# A minibinder against a mussel C1q domain

Our target was a C1q domain-containing protein from Mytilus: MKCMHISEIQTQKKSPLFYVELSGNRQLQKNSIVKFDTQFIDEGNNFNTGDGIFVAPTSGVYLFSWTIQTYSSKTVQTELRVDNIVRGKHLMNLGSAGYFATTRNVFCAVNKGDHVWIQTDNHYADNYFQDLSGGVRSSFMGIFIQEH

We started from this 93-residue minibinder: GMSIKKATALMRLQVNQLVSGVGDENVLYMGARLIRVVIDNFKNSEKYKSAEEFTRAVLDETKRLYDATSDPNVKKLLSGFIEFLEALKEAAR

Predicted structure:
């Protein structure tokens, strides 16, 4: 039987990195979780595509980044919540013809077990999320940066 | 040091920044294509010995995409990403 050093056991856990996308066109109400349903990366298996929630496996500073894809004069108002506390907001109202994607990046301290998600905020907006031609989509990424 | 995970995150951030607020459908399609290049290389990243090697692989694919298009707006996106990847490769050396 192989005996592993404690530090080797701890370093075998995957540092969190997830990248998920929202498939299909979606019209969301205010105060609604964006349920990113298409997983491309989930190192450590910490993101649940069934509810759109990341559960932090370790305390530390994380970078979260979310991109909203929509079209022509739609408004989208979203926020990042960490343990149900707003940590960042993204308001999108470009007013131009065409298709647009815009991105918000947030560094925040997160505690082990915290739930992290993107939701539409409590203001009225179109909250239309587009999957342009099967691949140009809204998305959500999170990566562990360092311990506190 | 630069890890492959951190390089992946930085590449994804840069692509999204380069397409942010751009109202050109072909630029958006190429941005999505670049994200897939990054993801695919990450999923196969066990074959790379370093973040530099990983970044070089993405850079080489991006250069091929640059050479394959004649659309000036798409070339502008690709040249911006190439410039970023050259800098990232050097930082990962």
């Amino acid at each position: 039987m192989k005996c592993m050093h404690i530090s080797e056991i701890q370093t075998q856990k995957k540092s969190p990195l997830f990248y998920v996308e929202l498939s299909g066109n979606r019209q969301l109400q205010k105060n609604s979780i964006v349920k990113f349903d298409t997983q491309f990366i989930d190192e450590g298996n910490n993101f649940n595509t069934g509810d759109g929630i990341f559960v932090a496996p370790t305390s530390g500073v994380y970078l979260f980044s979310w991109t909203i894809q929509t079209y022509s004069s739609k408004t989208v108002q979203t926020e990042l919540r960490v343990d149900n506390i707003v940590r960042g907001k993204h308001l999108m109202n470009l007013g131009s013809a065409g298709y647009f994607a815009t991105t918000r990046n947030v560094f925040c301290a997160v505690n082990k077990g915290d739930h992290v998600w993107i939701q539409t905020d409590n203001h009225y907006a179109d909250n239309y999320f587009q999957d342009l031609s099967g691949g140009v989509r809204s998305s959500f990424m999170g990566i562990f940066i360092q311990e506190h | 040091g630069m890890s492959i995970k951190k390089a992946t995150a930085l590449m994804r951030l840069q692509v999204n920044q380069l397409v942010s607020g751009v109202g050109d459908e072909n630029v958006l399609y190429m941005g999505a294509r670049l994200i897939r290049v990054v993801i695919d290389n990450f999923k196969n990243s066990e074959k790379y010995k370093s973040a530099e090697e990983f970044t070089r692989a993405v850079l080489d694919e991006t250069k091929r995409l640059y050479d394959a298009t004649s659309d000036p707006n798409v070339k502008k996106l690709l040249s911006g990403f190439i410039e970023f990847l050259e800098a990232l490769k050097e930082a990962a050396r």

The site lay mostly on the target's strands. The binder's first helix crossed target L63, M141 and I143, the following loop ran beside A101, and its second helix covered Y19, F40 and I41. All the structures and binding effects here were predictions, and experiments might tell a different story. Each variant was compared with the parent sequence, meaning the best design up to that point.

## The two helices

The first variant combined L13→A and K43→F. Binder L13 had rested on target L63 and M141, while K43 lay against F40 and hydrogen-bonded to its backbone. In the prediction, the pair appeared to compromise binding severely. The binder shifted, A13 reached only M141, and F43 found no lasting partner. Either the smaller hydrophobic side chain or the lost hydrogen bond could have been responsible.

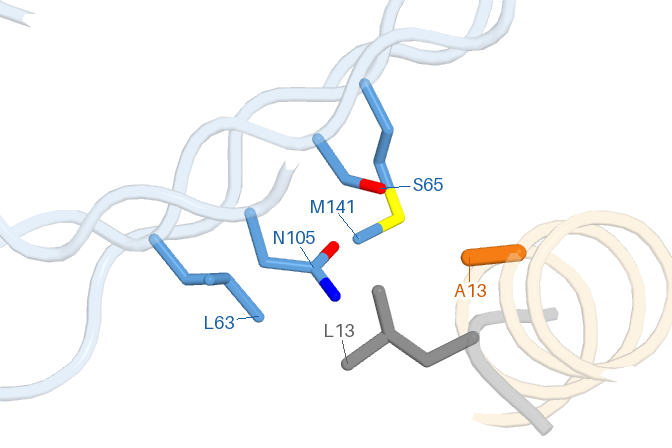
L13→A near target L63, S65, N105 and M141, with the old side chain gray, the new one orange and the target's residues blue. These views use one predicted model apiece and draw its polar contacts as dashes; some don't hold up in repeat predictions, and the text doesn't count them.

Next came A9→K, L13→N and N16→D. Binder A9 had touched target M141 and I143, L13 had touched L63 and M141, and N16 had met T103 and hydrogen-bonded to T67. Were these adopted, the target was predicted to be held far more weakly. No reliable bound arrangement emerged. Putting charged and polar groups against a largely hydrophobic surface was plausibly costly, though we could not single out one mutation.

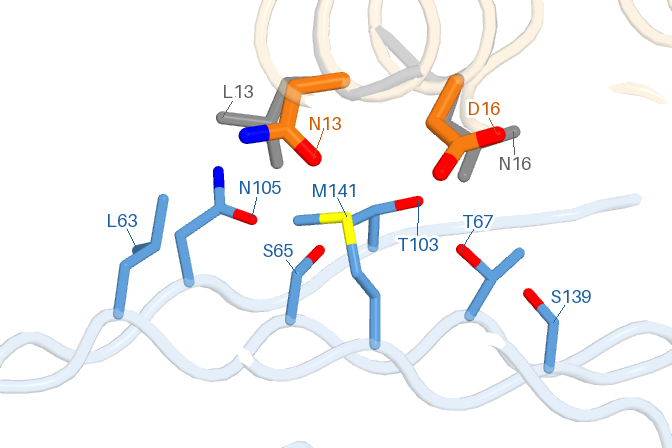
L13→N and N16→D, laid onto the earlier design's pose, near target L63, T67, T103 and M141.

Now consider F42→L alone. This binder ring had sat against target L17, I41 and E43. With leucine, computed binding came out far weaker than for the parent sequence. L42 kept no steady contact, and the binder moved, pulling its K5 away from target S15 and L17. The broad ring had probably helped to seat this end of the parent.

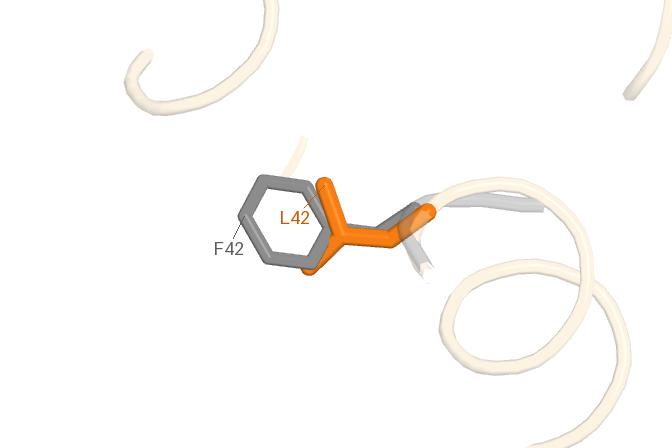
F42→L, with the old binder laid onto the new pose and no target residue close enough to be drawn.

Another variant brought together K6→R, E25→P and N41→H. Binder K6 had grazed target I143 and I145, E25 had leaned on Y99, and N41 had no regular partner. For this variant, predicted affinity declined sharply, and no dependable complex was found. Proline might have disturbed the second helix, but its effect was not separated from the others.

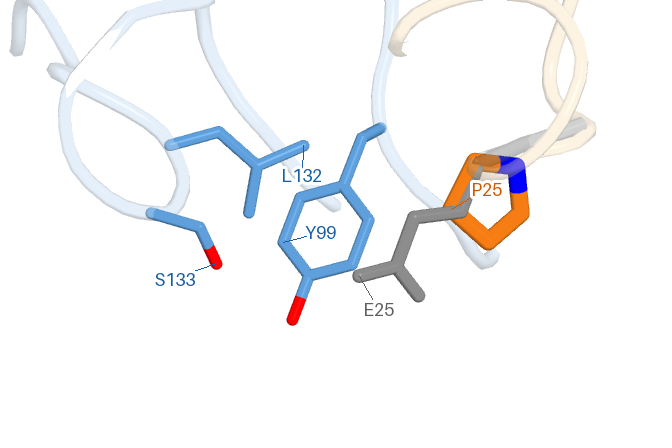
E25→P, laid onto the earlier design's pose, near target Y99, L132 and S133.

## The connecting loop and the second helix

S20→D changed a binder loop residue that had only brushed target A101, T102 and T103. The model suggested that it left affinity higher than before. D20 settled against T102 and hydrogen-bonded to the backbone of T103, while binder R12 gained a hydrogen bond to T67. Aspartate's longer reach and ability to accept hydrogen bonds likely suited that exposed backbone. D20 joined the parent sequence.

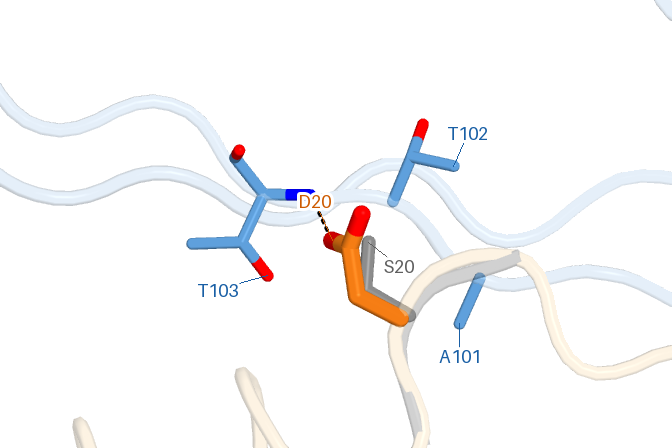
S20→D beside target A101, T102 and T103.

Further along the loop was G23→N, where the glycine had skimmed target Y99 and F100. The expected effect was that binding became neither stronger nor weaker. Yet N23 hydrogen-bonded to the backbones of A97 and Y99 and touched G98 and F100. Perhaps those bonds merely replaced bonds to water. The parent kept G23.

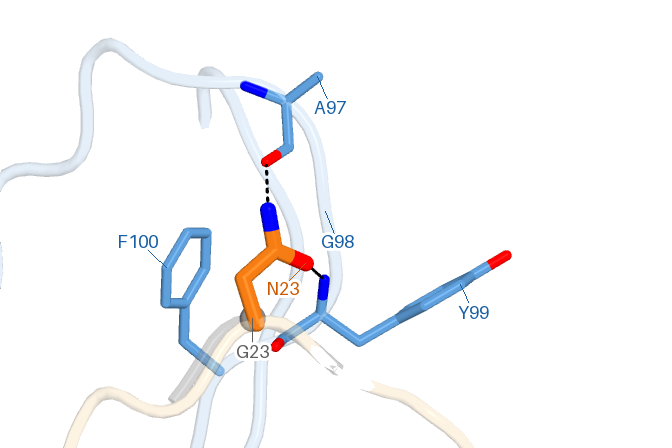
G23→N beside target A97, G98, Y99 and F100.

Back on the second helix, F42→A removed the binder ring that had covered target L17, I41 and E43. By the calculation, this appeared to damage binding badly, with no convincing placement of the binder. As with leucine, the inference was that this parent depended on the ring's packing.

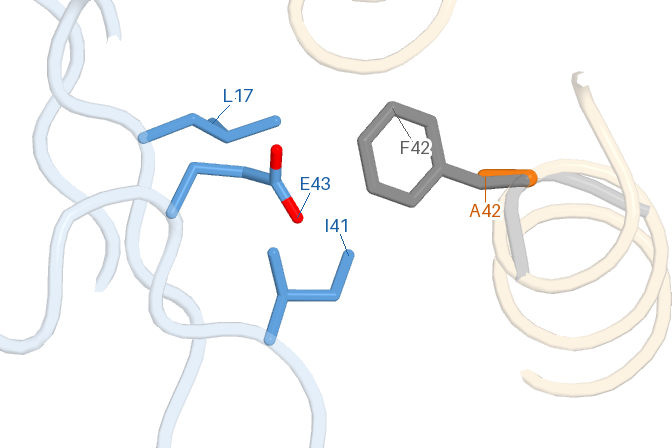
F42→A, laid onto the earlier design's pose, near target L17, I41 and E43.

Then we had G21→L with I39→T. Binder G21 had made a backbone-to-backbone hydrogen bond with target A101, and I39 had nestled against Y19 and F40. Had both been adopted, the predicted hold on the target would have been much weaker. The complex could not be placed with confidence. Leucine might have strained a loop shaped around glycine, and threonine offered the aromatic rings less hydrophobic surface. Either could have mattered.

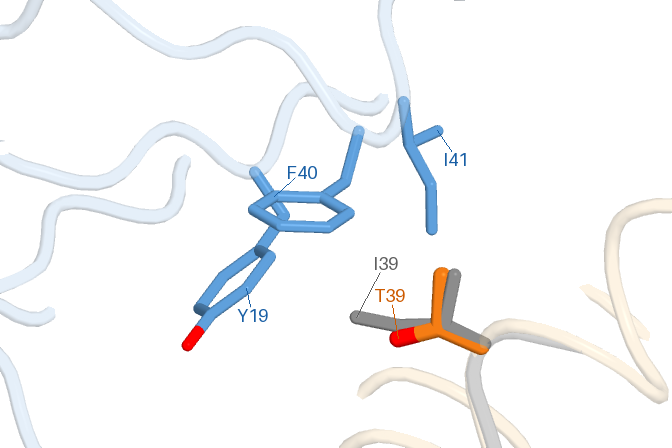
I39→T, laid onto the earlier design's pose, near target Y19, F40 and I41.

## The first helix and the patch around target E43

K6→L and N16→H came together. Binder K6 had been at the fringe of target I143 and I145, while N16 had touched T103 and hydrogen-bonded to T67. With these mutations, modelled binding came out stronger than for the parent sequence. L6 still only grazed I143, and H16 lay against T67 and T103 without the old hydrogen bond. Its flat ring may have covered the threonines better, but the contacts did not settle the cause. Both mutations were carried forward.

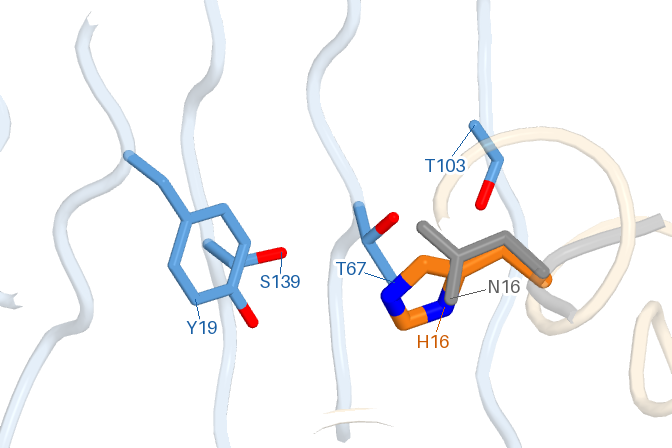
N16→H among target Y19, T67, T103 and S139.

The next variant carried R12→I, L13→I and S45→R. Binder R12 had lain on target Y19, S65 and M141, hydrogen-bonding to S65, T67 and S139. L13 had touched L63 and M141, and S45 had no steady partner. For this variant, predicted affinity improved.

I12 gave up the hydrogen bonds but kept Y19 and M141, I13 added S65, and R45 formed a salt bridge with target E43. Nearby, binder H16 reached Y19 and hydrogen-bonded to S139, and L6 closed onto I143. Burying isoleucine probably cost less than burying a charge, and the salt bridge may have helped, but the credit belonged to the set. All three entered the parent sequence.

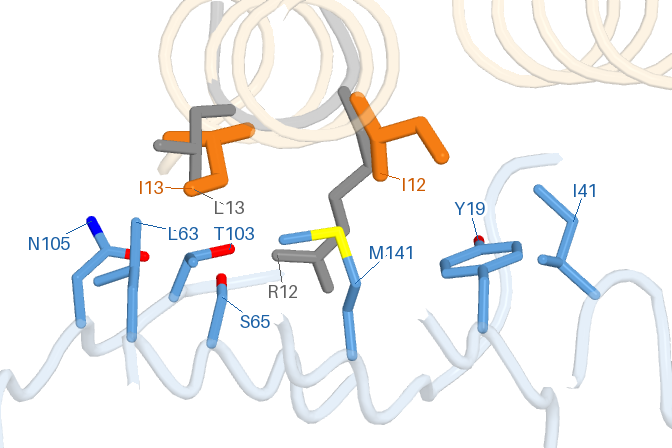
R12→I and L13→I near target Y19, L63, S65 and M141.

On that parent came I13→W with F42→L. Binder I13 had fitted against target L63, S65 and M141, and F42 against L17, I41 and E43. The model suggested that affinity ended up far lower than before. W13 traded its packing for a hydrogen bond to N105, and L42 retained only I41. Tryptophan was perhaps too bulky here, although leucine at 42 had already fared badly alone in an earlier parent.

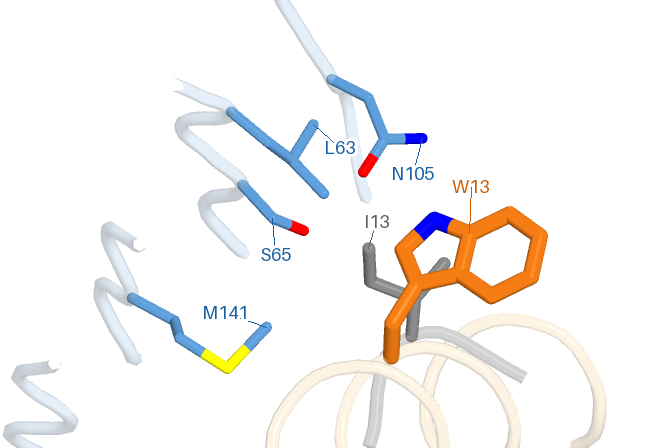
I13→W near target L63, S65, N105 and M141.

## The target loop from L132 to V136

Here the mutations were V19→A and Y29→N. Binder V19 had touched target V136, and Y29 had stretched across L132, G134 and G135. The likely effect, as computed, was little change in binding. A19 only brushed A101 and N29 only brushed S133 and V136, while binder A32 moved against V136. This flexible edge seemed able to accommodate smaller side chains. The parent sequence stayed as it was.

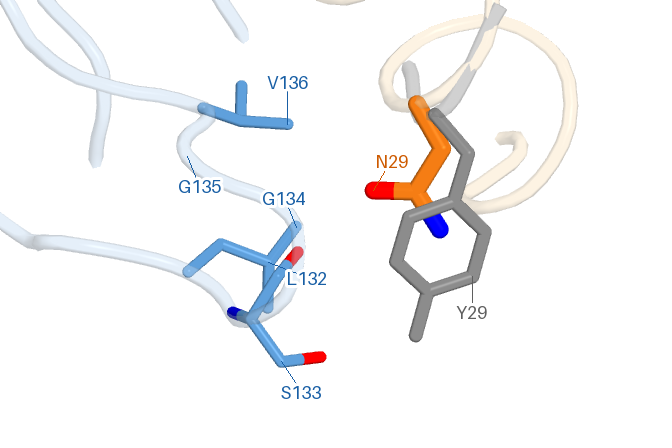
Y29→N beside the target loop from L132 to V136.

We then saw D20→S, Y29→R and V37→T together. Binder D20 had engaged target T102 and the backbone of T103, Y29 had covered L132, G134 and G135, and V37 had no lasting contact. In the prediction, the combination appeared to be neutral and was not kept.

S20 largely lost its contacts, and T37 made none. R29 lay along L132 and G134 and hydrogen-bonded to the backbone of S133. That bond might have offset the loss of aspartate, or this parent might have relied less on D20.

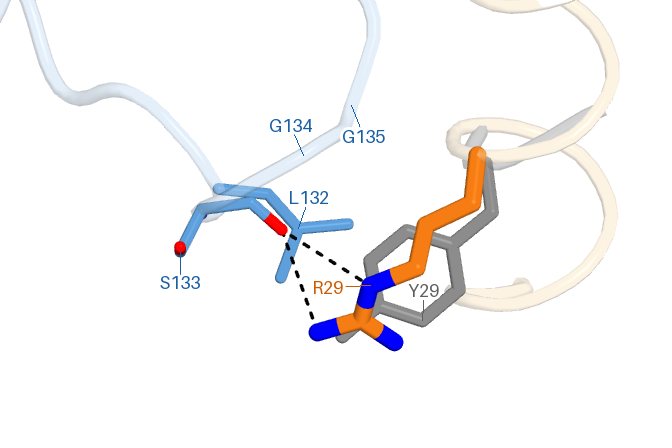
Y29→R beside target L132, S133, G134 and G135.

## The packing around target M141 and I41

I13→V shortened the binder side chain that had met target L63, S65 and M141. If it were adopted, the target was expected to be held about equally tightly. V13 touched only M141, suggesting that a modest branched hydrophobic residue was enough in this setting. The parent kept isoleucine.

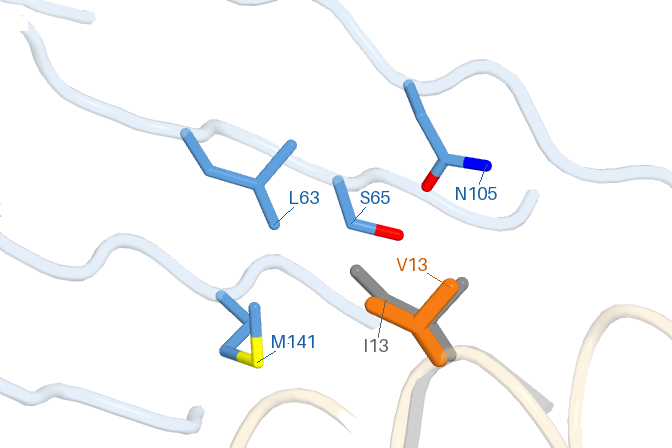
I13→V near target L63, S65, N105 and M141.

A32→G was paired with F42→V. Binder A32 had rested on target G135, and F42 on L17, I41 and E43. With both, predicted binding came out about equal to the parent's, so neither was retained. G32 barely met the loop, V42 touched only I41, and binder K5 gained a salt bridge to E43.

Why was the ring dispensable now? The mutations accumulated in the parent might have provided support, but the contacts did not explain why valine was tolerated when the variant with L42 and W13 was not.

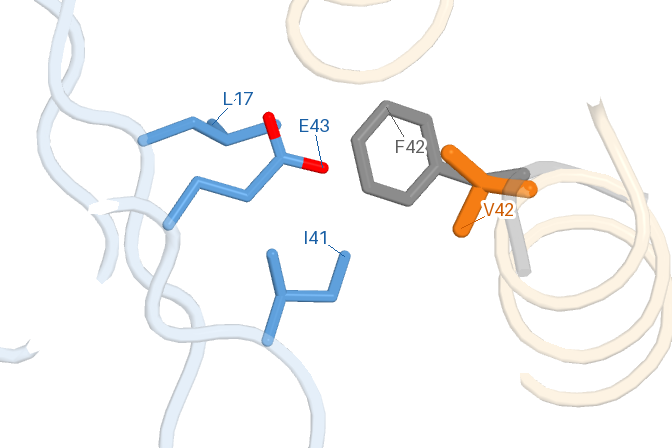
F42→V near target L17, I41 and E43.

## The whole interface

The best design carried K6→L, R12→I, L13→I, N16→H, S20→D and S45→R. It had a confidently modelled interface and was predicted to bind far better than the starting design.

Its sequence was: GMSIKLATALMIIQVHQLVDGVGDENVLYMGARLIRVVIDNFKNREKYKSAEEFTRAVLDETKRLYDATSDPNVKKLLSGFIEFLEALKEAAR

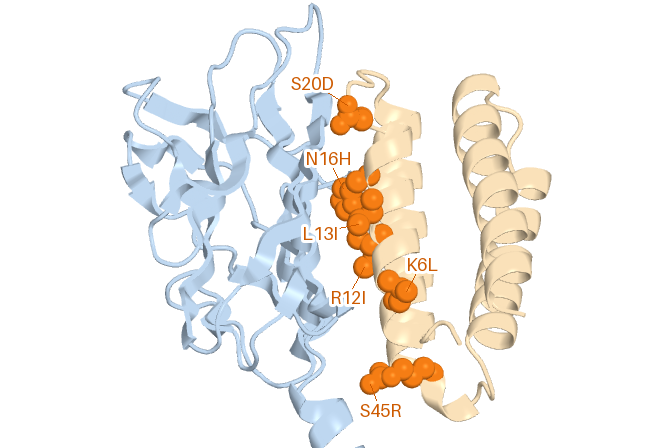
The final complex, with the target pale blue, the binder pale orange and the side chains that differ from the start as orange spheres.

So what did this target want? The predictions favored a hydrophobic face on the first helix, with binder A9, I12 and isoleucine or valine at 13 covering target M141 and its neighbors, and H16 beside the threonines. They favored D20 against the backbone of target T103, at least when it was introduced, with G21 preserved next to A101. On the second helix, the best design kept I39 against target Y19 and F40, had F42 against L17 and I41, and placed R45 by E43. Positions 23 and 29 were more forgiving.

The predictions argued against leucine or alanine at 42, although valine passed in one later combination. They also disfavored variants containing alanine, asparagine or tryptophan at 13, lysine at 9, aspartate at 16, leucine at 21, proline at 25, threonine at 39 or phenylalanine at 43. Those were tested only alongside other mutations, so each remained a suspect rather than an established cause.